User: The target is a putative isomerase from Acidobacteriaceae.

Target sequence: MTNLEALHVYRRYVETWKPISDAQRKSILSEVFDENVEYLVPEYVGGTSAAIEDMERFQKQYPGAHFDIENVSTHHAVALFKWVLILPEGKVTVKGHDCIRFSPAGKIESLLTFGPASPKS

Starting nanobody, numbered sequentially like the target: QVQLVESGGGSVQAGGSLRLSCAASGTTGRIIDMGWFRQAPGKEREGVAALNWKSGATYYADSVKGRFTVSLDNAKNTVYLQMNSLKPEDTALYYCAAVANDDESPDFVNNGLYWGQGTQVTVSA

A model of the two together, with the target as the first chain:
Amino acid sequence: MTNLEALHVYRRYVETWKPISDAQRKSILSEVFDENVEYLVPEYVGGTSAAIEDMERFQKQYPGAHFDIENVSTHHAVALFKWVLILPEGKVTVKGHDCIRFSPAGKIESLLTFGPASPKS
Amino acid sequence: QVQLVESGGGSVQAGGSLRLSCAASGTTGRIIDMGWFRQAPGKEREGVAALNWKSGATYYADSVKGRFTVSLDNAKNTVYLQMNSLKPEDTALYYCAAVANDDESPDFVNNGLYWGQGTQVTVSA
Repeated sequence: MTNLEALHVYRRYVETWKPISDAQRKSILSEVFDENVEYLVPEYVGGTSAAIEDMERFQKQYPGAHFDIENVSTHHAVALFKWVLILPEGKVTVKGHDCIRFSPAGKIESLLTFGPASPKS
Repeated sequence: QVQLVESGGGSVQAGGSLRLSCAASGTTGRIIDMGWFRQAPGKEREGVAALNWKSGATYYADSVKGRFTVSLDNAKNTVYLQMNSLKPEDTALYYCAAVANDDESPDFVNNGLYWGQGTQVTVSA
């Protein structure tokens, strides 16, 4: 899997963290998540429903914010992404990393999050 | 430290062809892969095609398979996107992208993600 192929799938996933409809979010996640996806972030453990719950809490906590992607590194079927949280006024607040394993079909079968951490000055 | 310049965009009738070019300069020996994304009005930027610099392995979005071909000219540090059988749905700003090892990155993963300025492709019905 190329870095840019992994980036395409991950950008679709990142869209689900925006204030989109439940139907749009579920549609995108069905496209990019394996049906047995393992979602492992600091406050959530589970599958697709855990990820949706995390996204819903994020939208309440940070209205109008979104994530951007600073870099990607891949080897075999694994990718490491660096993400940044951007507030509605454009300010970068925190950064973190997602480690993703892709299925043979190119879907996310596991997603592990490390962070967030405050940006260095 | 990689600069990307796209060219070859333009207007064409449905069914026509265009060839996009992306010339890389700077620390091109550090490039790992290059490819193409596109962004239609009101949509998010999406992946189109990509190529691994060393292996030549390619990736294509399902919507362009069989119509688009990505290729590399190592001597010119240039990646091409040959677009055949163009459809109005292919209308977008096309961006070249590269992932390269970036010695100036302070991250423990020493890669950088680089984008060109984009080249417009317009396909008329």

Reply: All structures and binding effects here are predictions from computer models, not measurements.

User: Imagine a version of this binder that differs only by A57K. How would its affinity compare?

Reply: Predicted affinity is comparable. Position 57, in CDR2, makes no lasting contact with the target as alanine or lysine, so the new charge apparently has no partner. Elsewhere, the binder's F108 slips off target L80. The starting design remains the baseline.

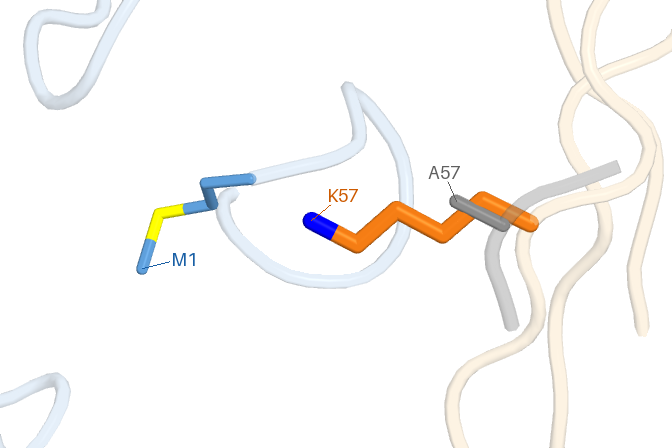
A57K near target M1, with the old side chain in gray, the new one in orange and the target in blue. Only one of the repeated predictions is pictured each time, with dashes for its possible hydrogen bonds; a bond that most other predictions lack is treated as absent in the text.

User: Should T58L+F108E be considered a downgrade from the baseline?

Reply: No, it is predicted to be a lateral move, and the baseline stays. CDR2 position 58 is out of contact either way. In CDR3, F108 rests against target L80 and H97, and glutamate gives that up. Meanwhile, binder D33 reaches target T2, and binder N111 trades a hydrogen bond to the target's V72 backbone for one to S73. The aromatic contact may be dispensable, though the paired mutation leaves that uncertain.

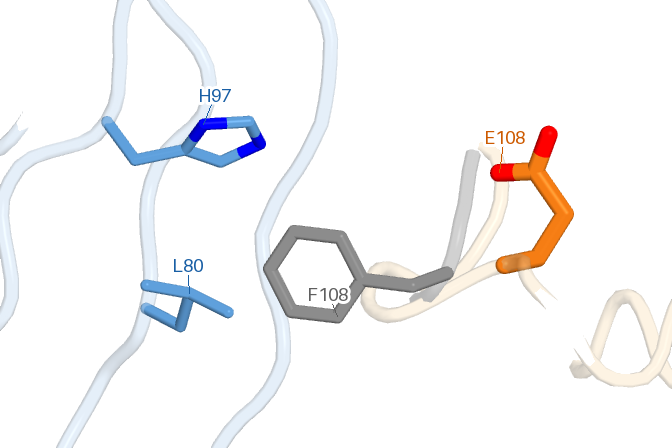
F108E with target L80 and H97.

User: Would you expect V99I to loosen the binder's hold?

Reply: Yes, the modelled hold loosens, so valine stays. V99, in CDR3, sits against N3 and L4 in a target helix. Isoleucine keeps those contacts and also reaches target V72. The added contact does not explain the loss, though the extra methylene may crowd a snug site.

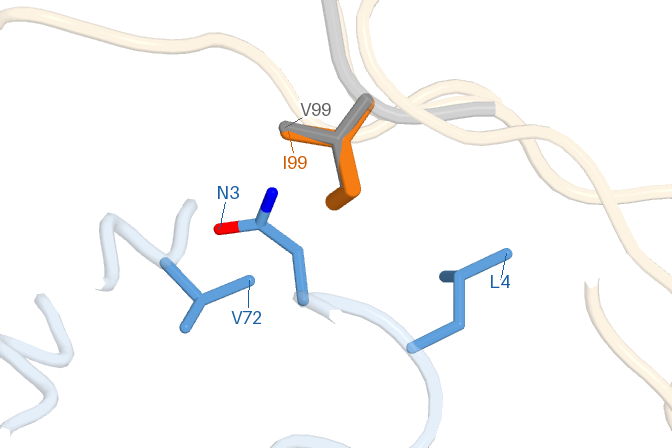
V99I with target N3, L4 and V72.

User: What does V99N+D107M do to binding?

Reply: It greatly weakens predicted binding and is dropped. No reliable bound arrangement emerges, so the new contacts are unknown. Asparagine puts a polar amide where valine meets target N3 and L4. Methionine removes the salt bridge from CDR3's D107 to target K82, along with an unfavorable approach to target E70. Either mutation, or both, could be responsible.

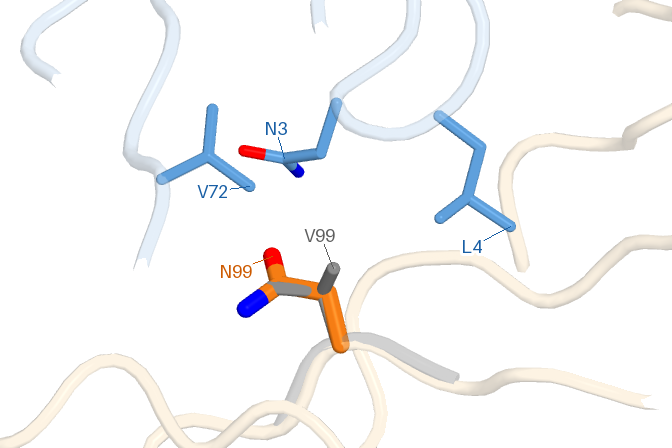
V99N laid onto the baseline's pose, with target N3, L4 and V72.

User: How would affinity compare with F108T alone?

Reply: It is predicted to be roughly unchanged, and the baseline stands. Threonine loses the ring's contacts with target L80 and H97, while binder D33 again picks up target T2. This single mutation strengthens the case that position 108 needs no aromatic side chain.

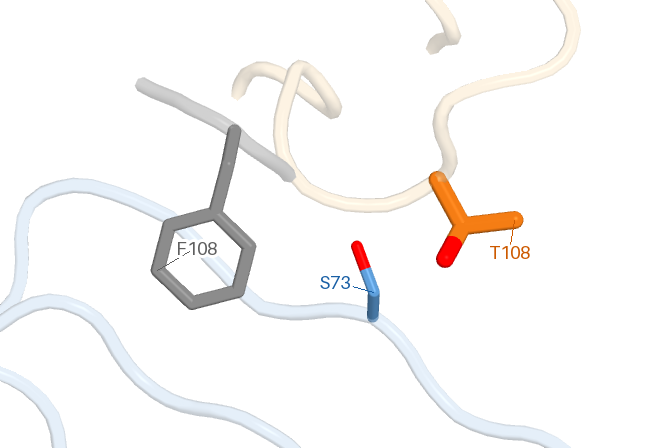
F108T near target S73, with the old binder laid onto the new pose.

User: Is L113F a downgrade?

Reply: Yes, a large one in the prediction, and it is not kept. L113, in CDR3, lies against target L7, which the binder's framework residues F37 and W115 also touch. With phenylalanine, the model finds no convincing complex. Both side chains are hydrophobic, so the likely problem is fitting a larger, rigid ring into this cluster.

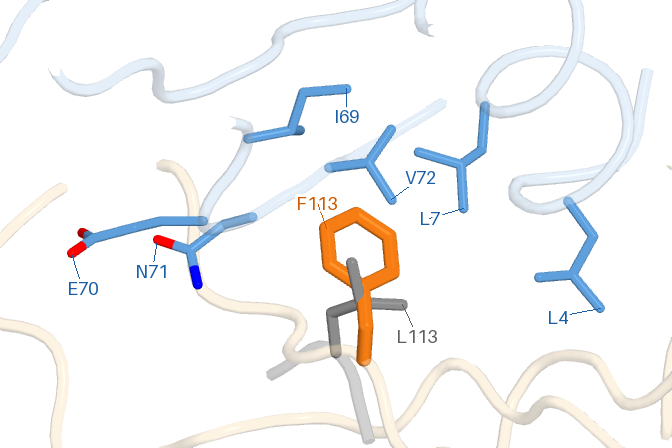
L113F with target L4, L7 and I69 through V72.

User: Would V99A loosen the hold?

Reply: Yes, the predicted hold loosens sharply, leaving the baseline in place. Alanine lacks the branches with which valine meets target N3 and L4, and the binder's placement becomes uncertain. A smaller side chain probably leaves a gap here. Since isoleucine also fares worse, the site seems to need a close match in size.

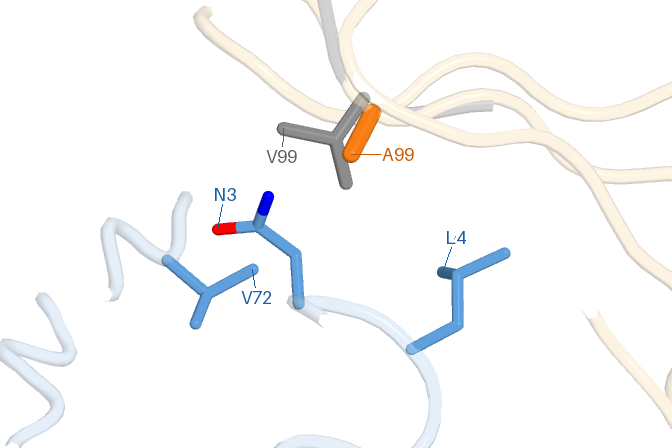
V99A laid onto the baseline's pose, with target N3, L4 and V72.

User: What does Y59K do to binding?

Reply: It weakens computed binding severely, so tyrosine stays. Y59, in CDR2, leans on target E5. Lysine might seem a natural partner for that glutamate, but it yields no dependable docking position. The broad ring presumably provides packing that a flexible, charged chain cannot replace.

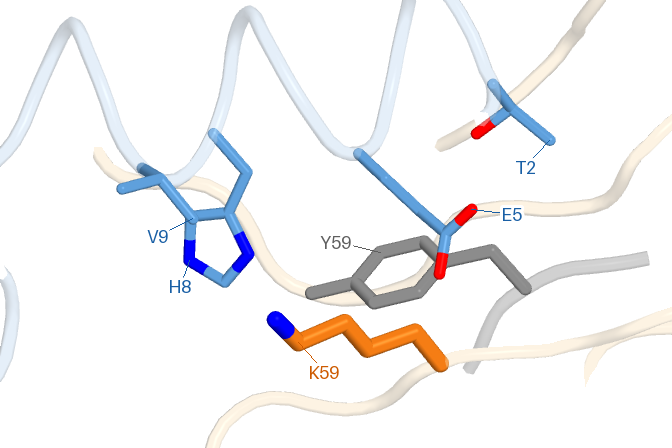
Y59K with target T2, E5, H8 and V9.

User: Imagine the baseline with only V99W. How would its affinity compare?

Reply: Predicted affinity is far lower, and the mutation is discarded. Valine's contacts with target N3 and L4 give way to a complex the model cannot settle on. Tryptophan is probably much too bulky, consistent with the milder penalty for isoleucine.

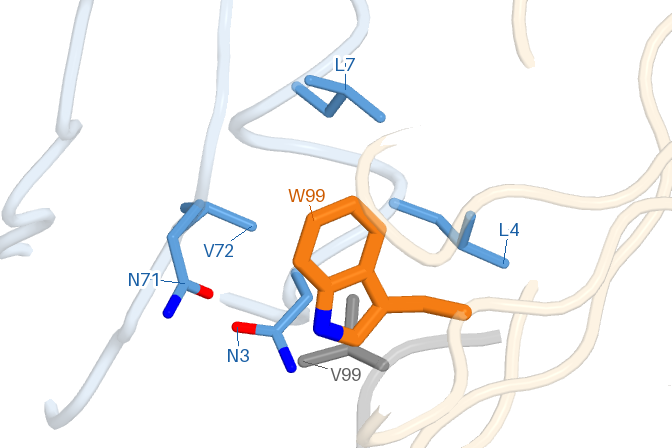
V99W with target N3, L4, L7, N71 and V72.

User: Should D33T count as a downgrade?

Reply: Yes, a major predicted downgrade, so the baseline is unchanged. D33, in CDR1, hydrogen-bonds to target N3 and to the backbone of N3 and L4. These lie at the start of a helix, where exposed backbone NH groups suit a negatively charged acceptor. Threonine gives no trustworthy pose, plausibly because its neutral hydroxyl cannot cap the helix as a carboxylate does.

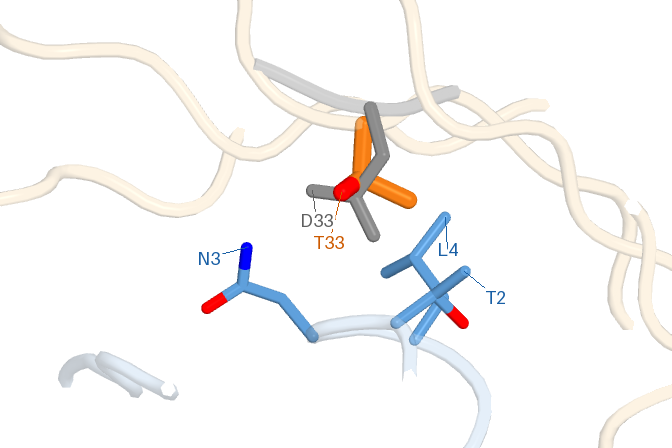
D33T laid onto the baseline's pose, with target T2, N3 and L4.

User: Would you expect S105E to loosen the hold?

Reply: No, the modelled hold is about the same, and the baseline is retained. S105, in CDR3, only grazes target N71, and glutamate finds no steady partner. Binder D33 gains target T2, while binder D107 loses its salt bridge to K82 and binder F108 leaves L80. That suggests the salt bridge is not essential.

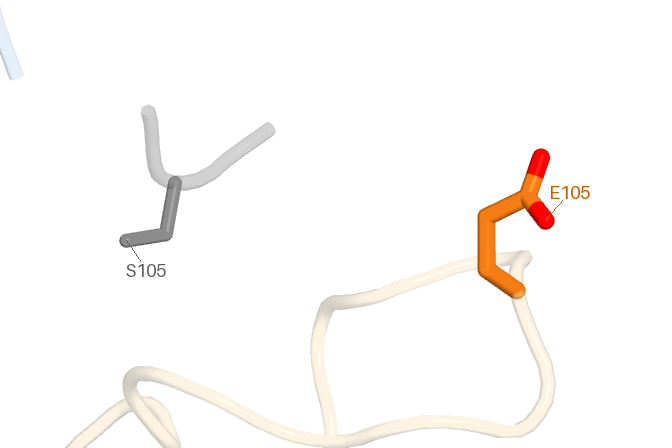
S105E, with the old binder laid onto the new pose and no target residue close enough to draw.

User: What does A50G do to binding?

Reply: It strengthens predicted binding and becomes the baseline. A50, in CDR2, presses against target L4, whereas glycine only brushes it, and binder V99 loses its L4 contact too. These losses do not explain the gain. Removing the methyl group may let the target helix settle more comfortably against the binder.

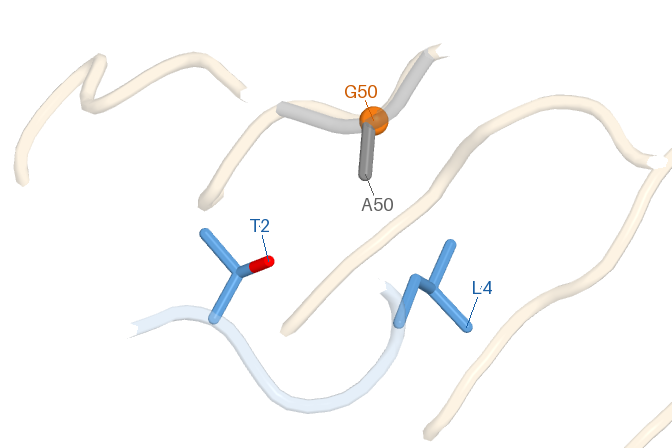
A50G with target T2 and L4.

User: How would D33E+F108E compare in affinity with this baseline?

Reply: Its predicted affinity is higher, and both mutations join A50G in the baseline. E33 preserves aspartate's hydrogen bonds and packing at target N3 and L4, and adds a hydrogen bond and packing with T2. At binder position 108, contact with target L80 gives way to a faint touch on K82.

The longer carboxylate may cap the helix more fully, which fits the poor result for threonine. F108E also appeared in an earlier neutral pair, but neither mutation is tested alone, so the gain belongs to the combination.

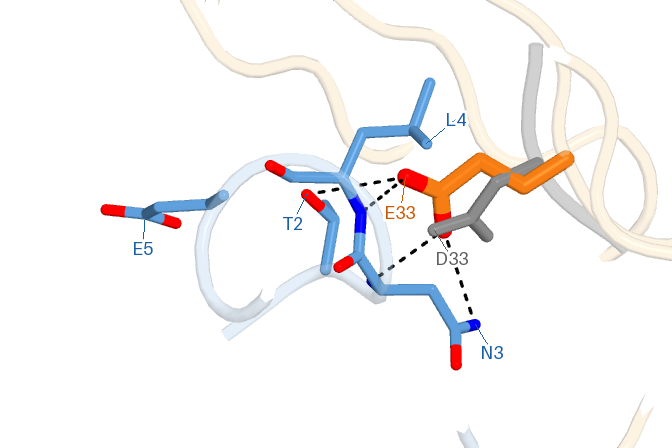
D33E with target T2, N3, L4 and E5.

User: Is V99I a downgrade on this new baseline?

Reply: Yes, it is again a predicted downgrade, and valine stays. V99 now touches target N3 and V72, while isoleucine touches N3 and L4. Binder Y59 gains target H8, but binder N111 loses a backbone hydrogen bond to target N71. The larger side chain may nudge CDR3 away from that strand.

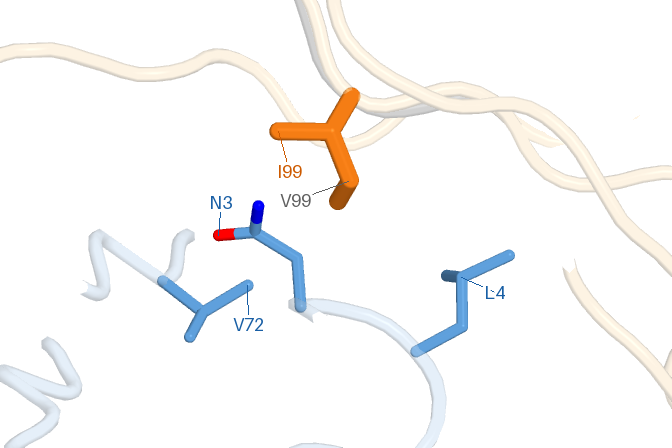
V99I in the updated baseline, with target N3, L4 and V72.

User: Would G112K loosen the hold?

Reply: No, it tightens the predicted hold and is carried forward. G112, in CDR3, barely reaches target N71, and lysine lightly touches both E70 and N71. A positive charge near E70 could help, or replacing glycine could steady the loop. No salt bridge is seen, so the contacts leave the cause open.

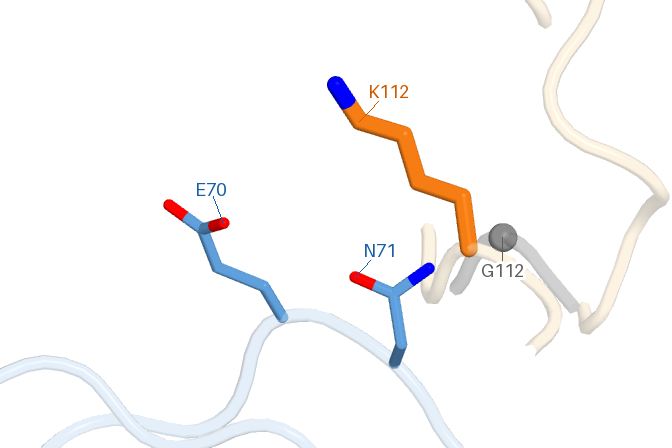
G112K with target E70 and N71.

User: Which design is best overall?

Reply: The one carrying D33E+A50G+F108E+G112K, which is predicted to bind far better than the start, with a confidently modelled interface.

Final sequence: QVQLVESGGGSVQAGGSLRLSCAASGTTGRIIEMGWFRQAPGKEREGVAGLNWKSGATYYADSVKGRFTVSLDNAKNTVYLQMNSLKPEDTALYYCAAVANDDESPDEVNNKLYWGQGTQVTVSA

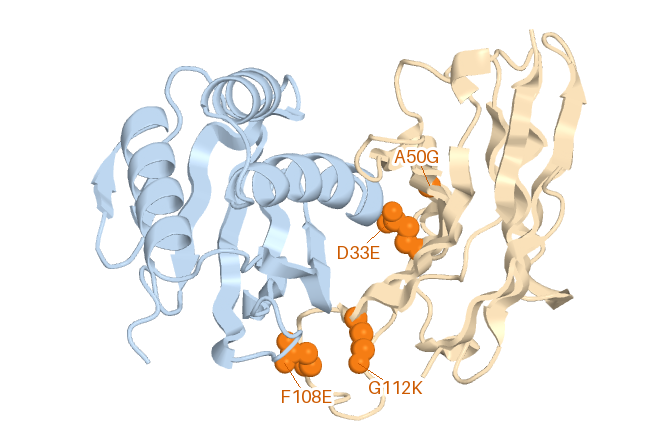
The final complex, with the target in pale blue, the binder in pale orange and the side chains that differ from the start as orange spheres.

User: What does this target want from a binder?

Reply: The predictions favor a close fit around the target's first helix. At binder position 33, that means a carboxylate facing target T2, N3 and L4, with glutamate in the best design. They favor valine at 99, leucine at 113 against target L7, tyrosine at 59 against L4 and E5, and glycine at 50, beside L4. The binder's F37, A97 and W115 add packing on this helix, and its E44 pairs with target K18, though no trial tests these.

The neighboring target strand, E70 through S73, offers hydrogen bonds to binder N110, N111 and the L113 backbone, and lysine is favored alongside it at 112. Binder positions 57, 105 and 108 appear tolerant of the changes tried.

The predictions argue against shrinking or enlarging V99, putting phenylalanine at 113, replacing the acid at 33 with threonine, or trading Y59 for lysine merely because an opposite charge lies nearby.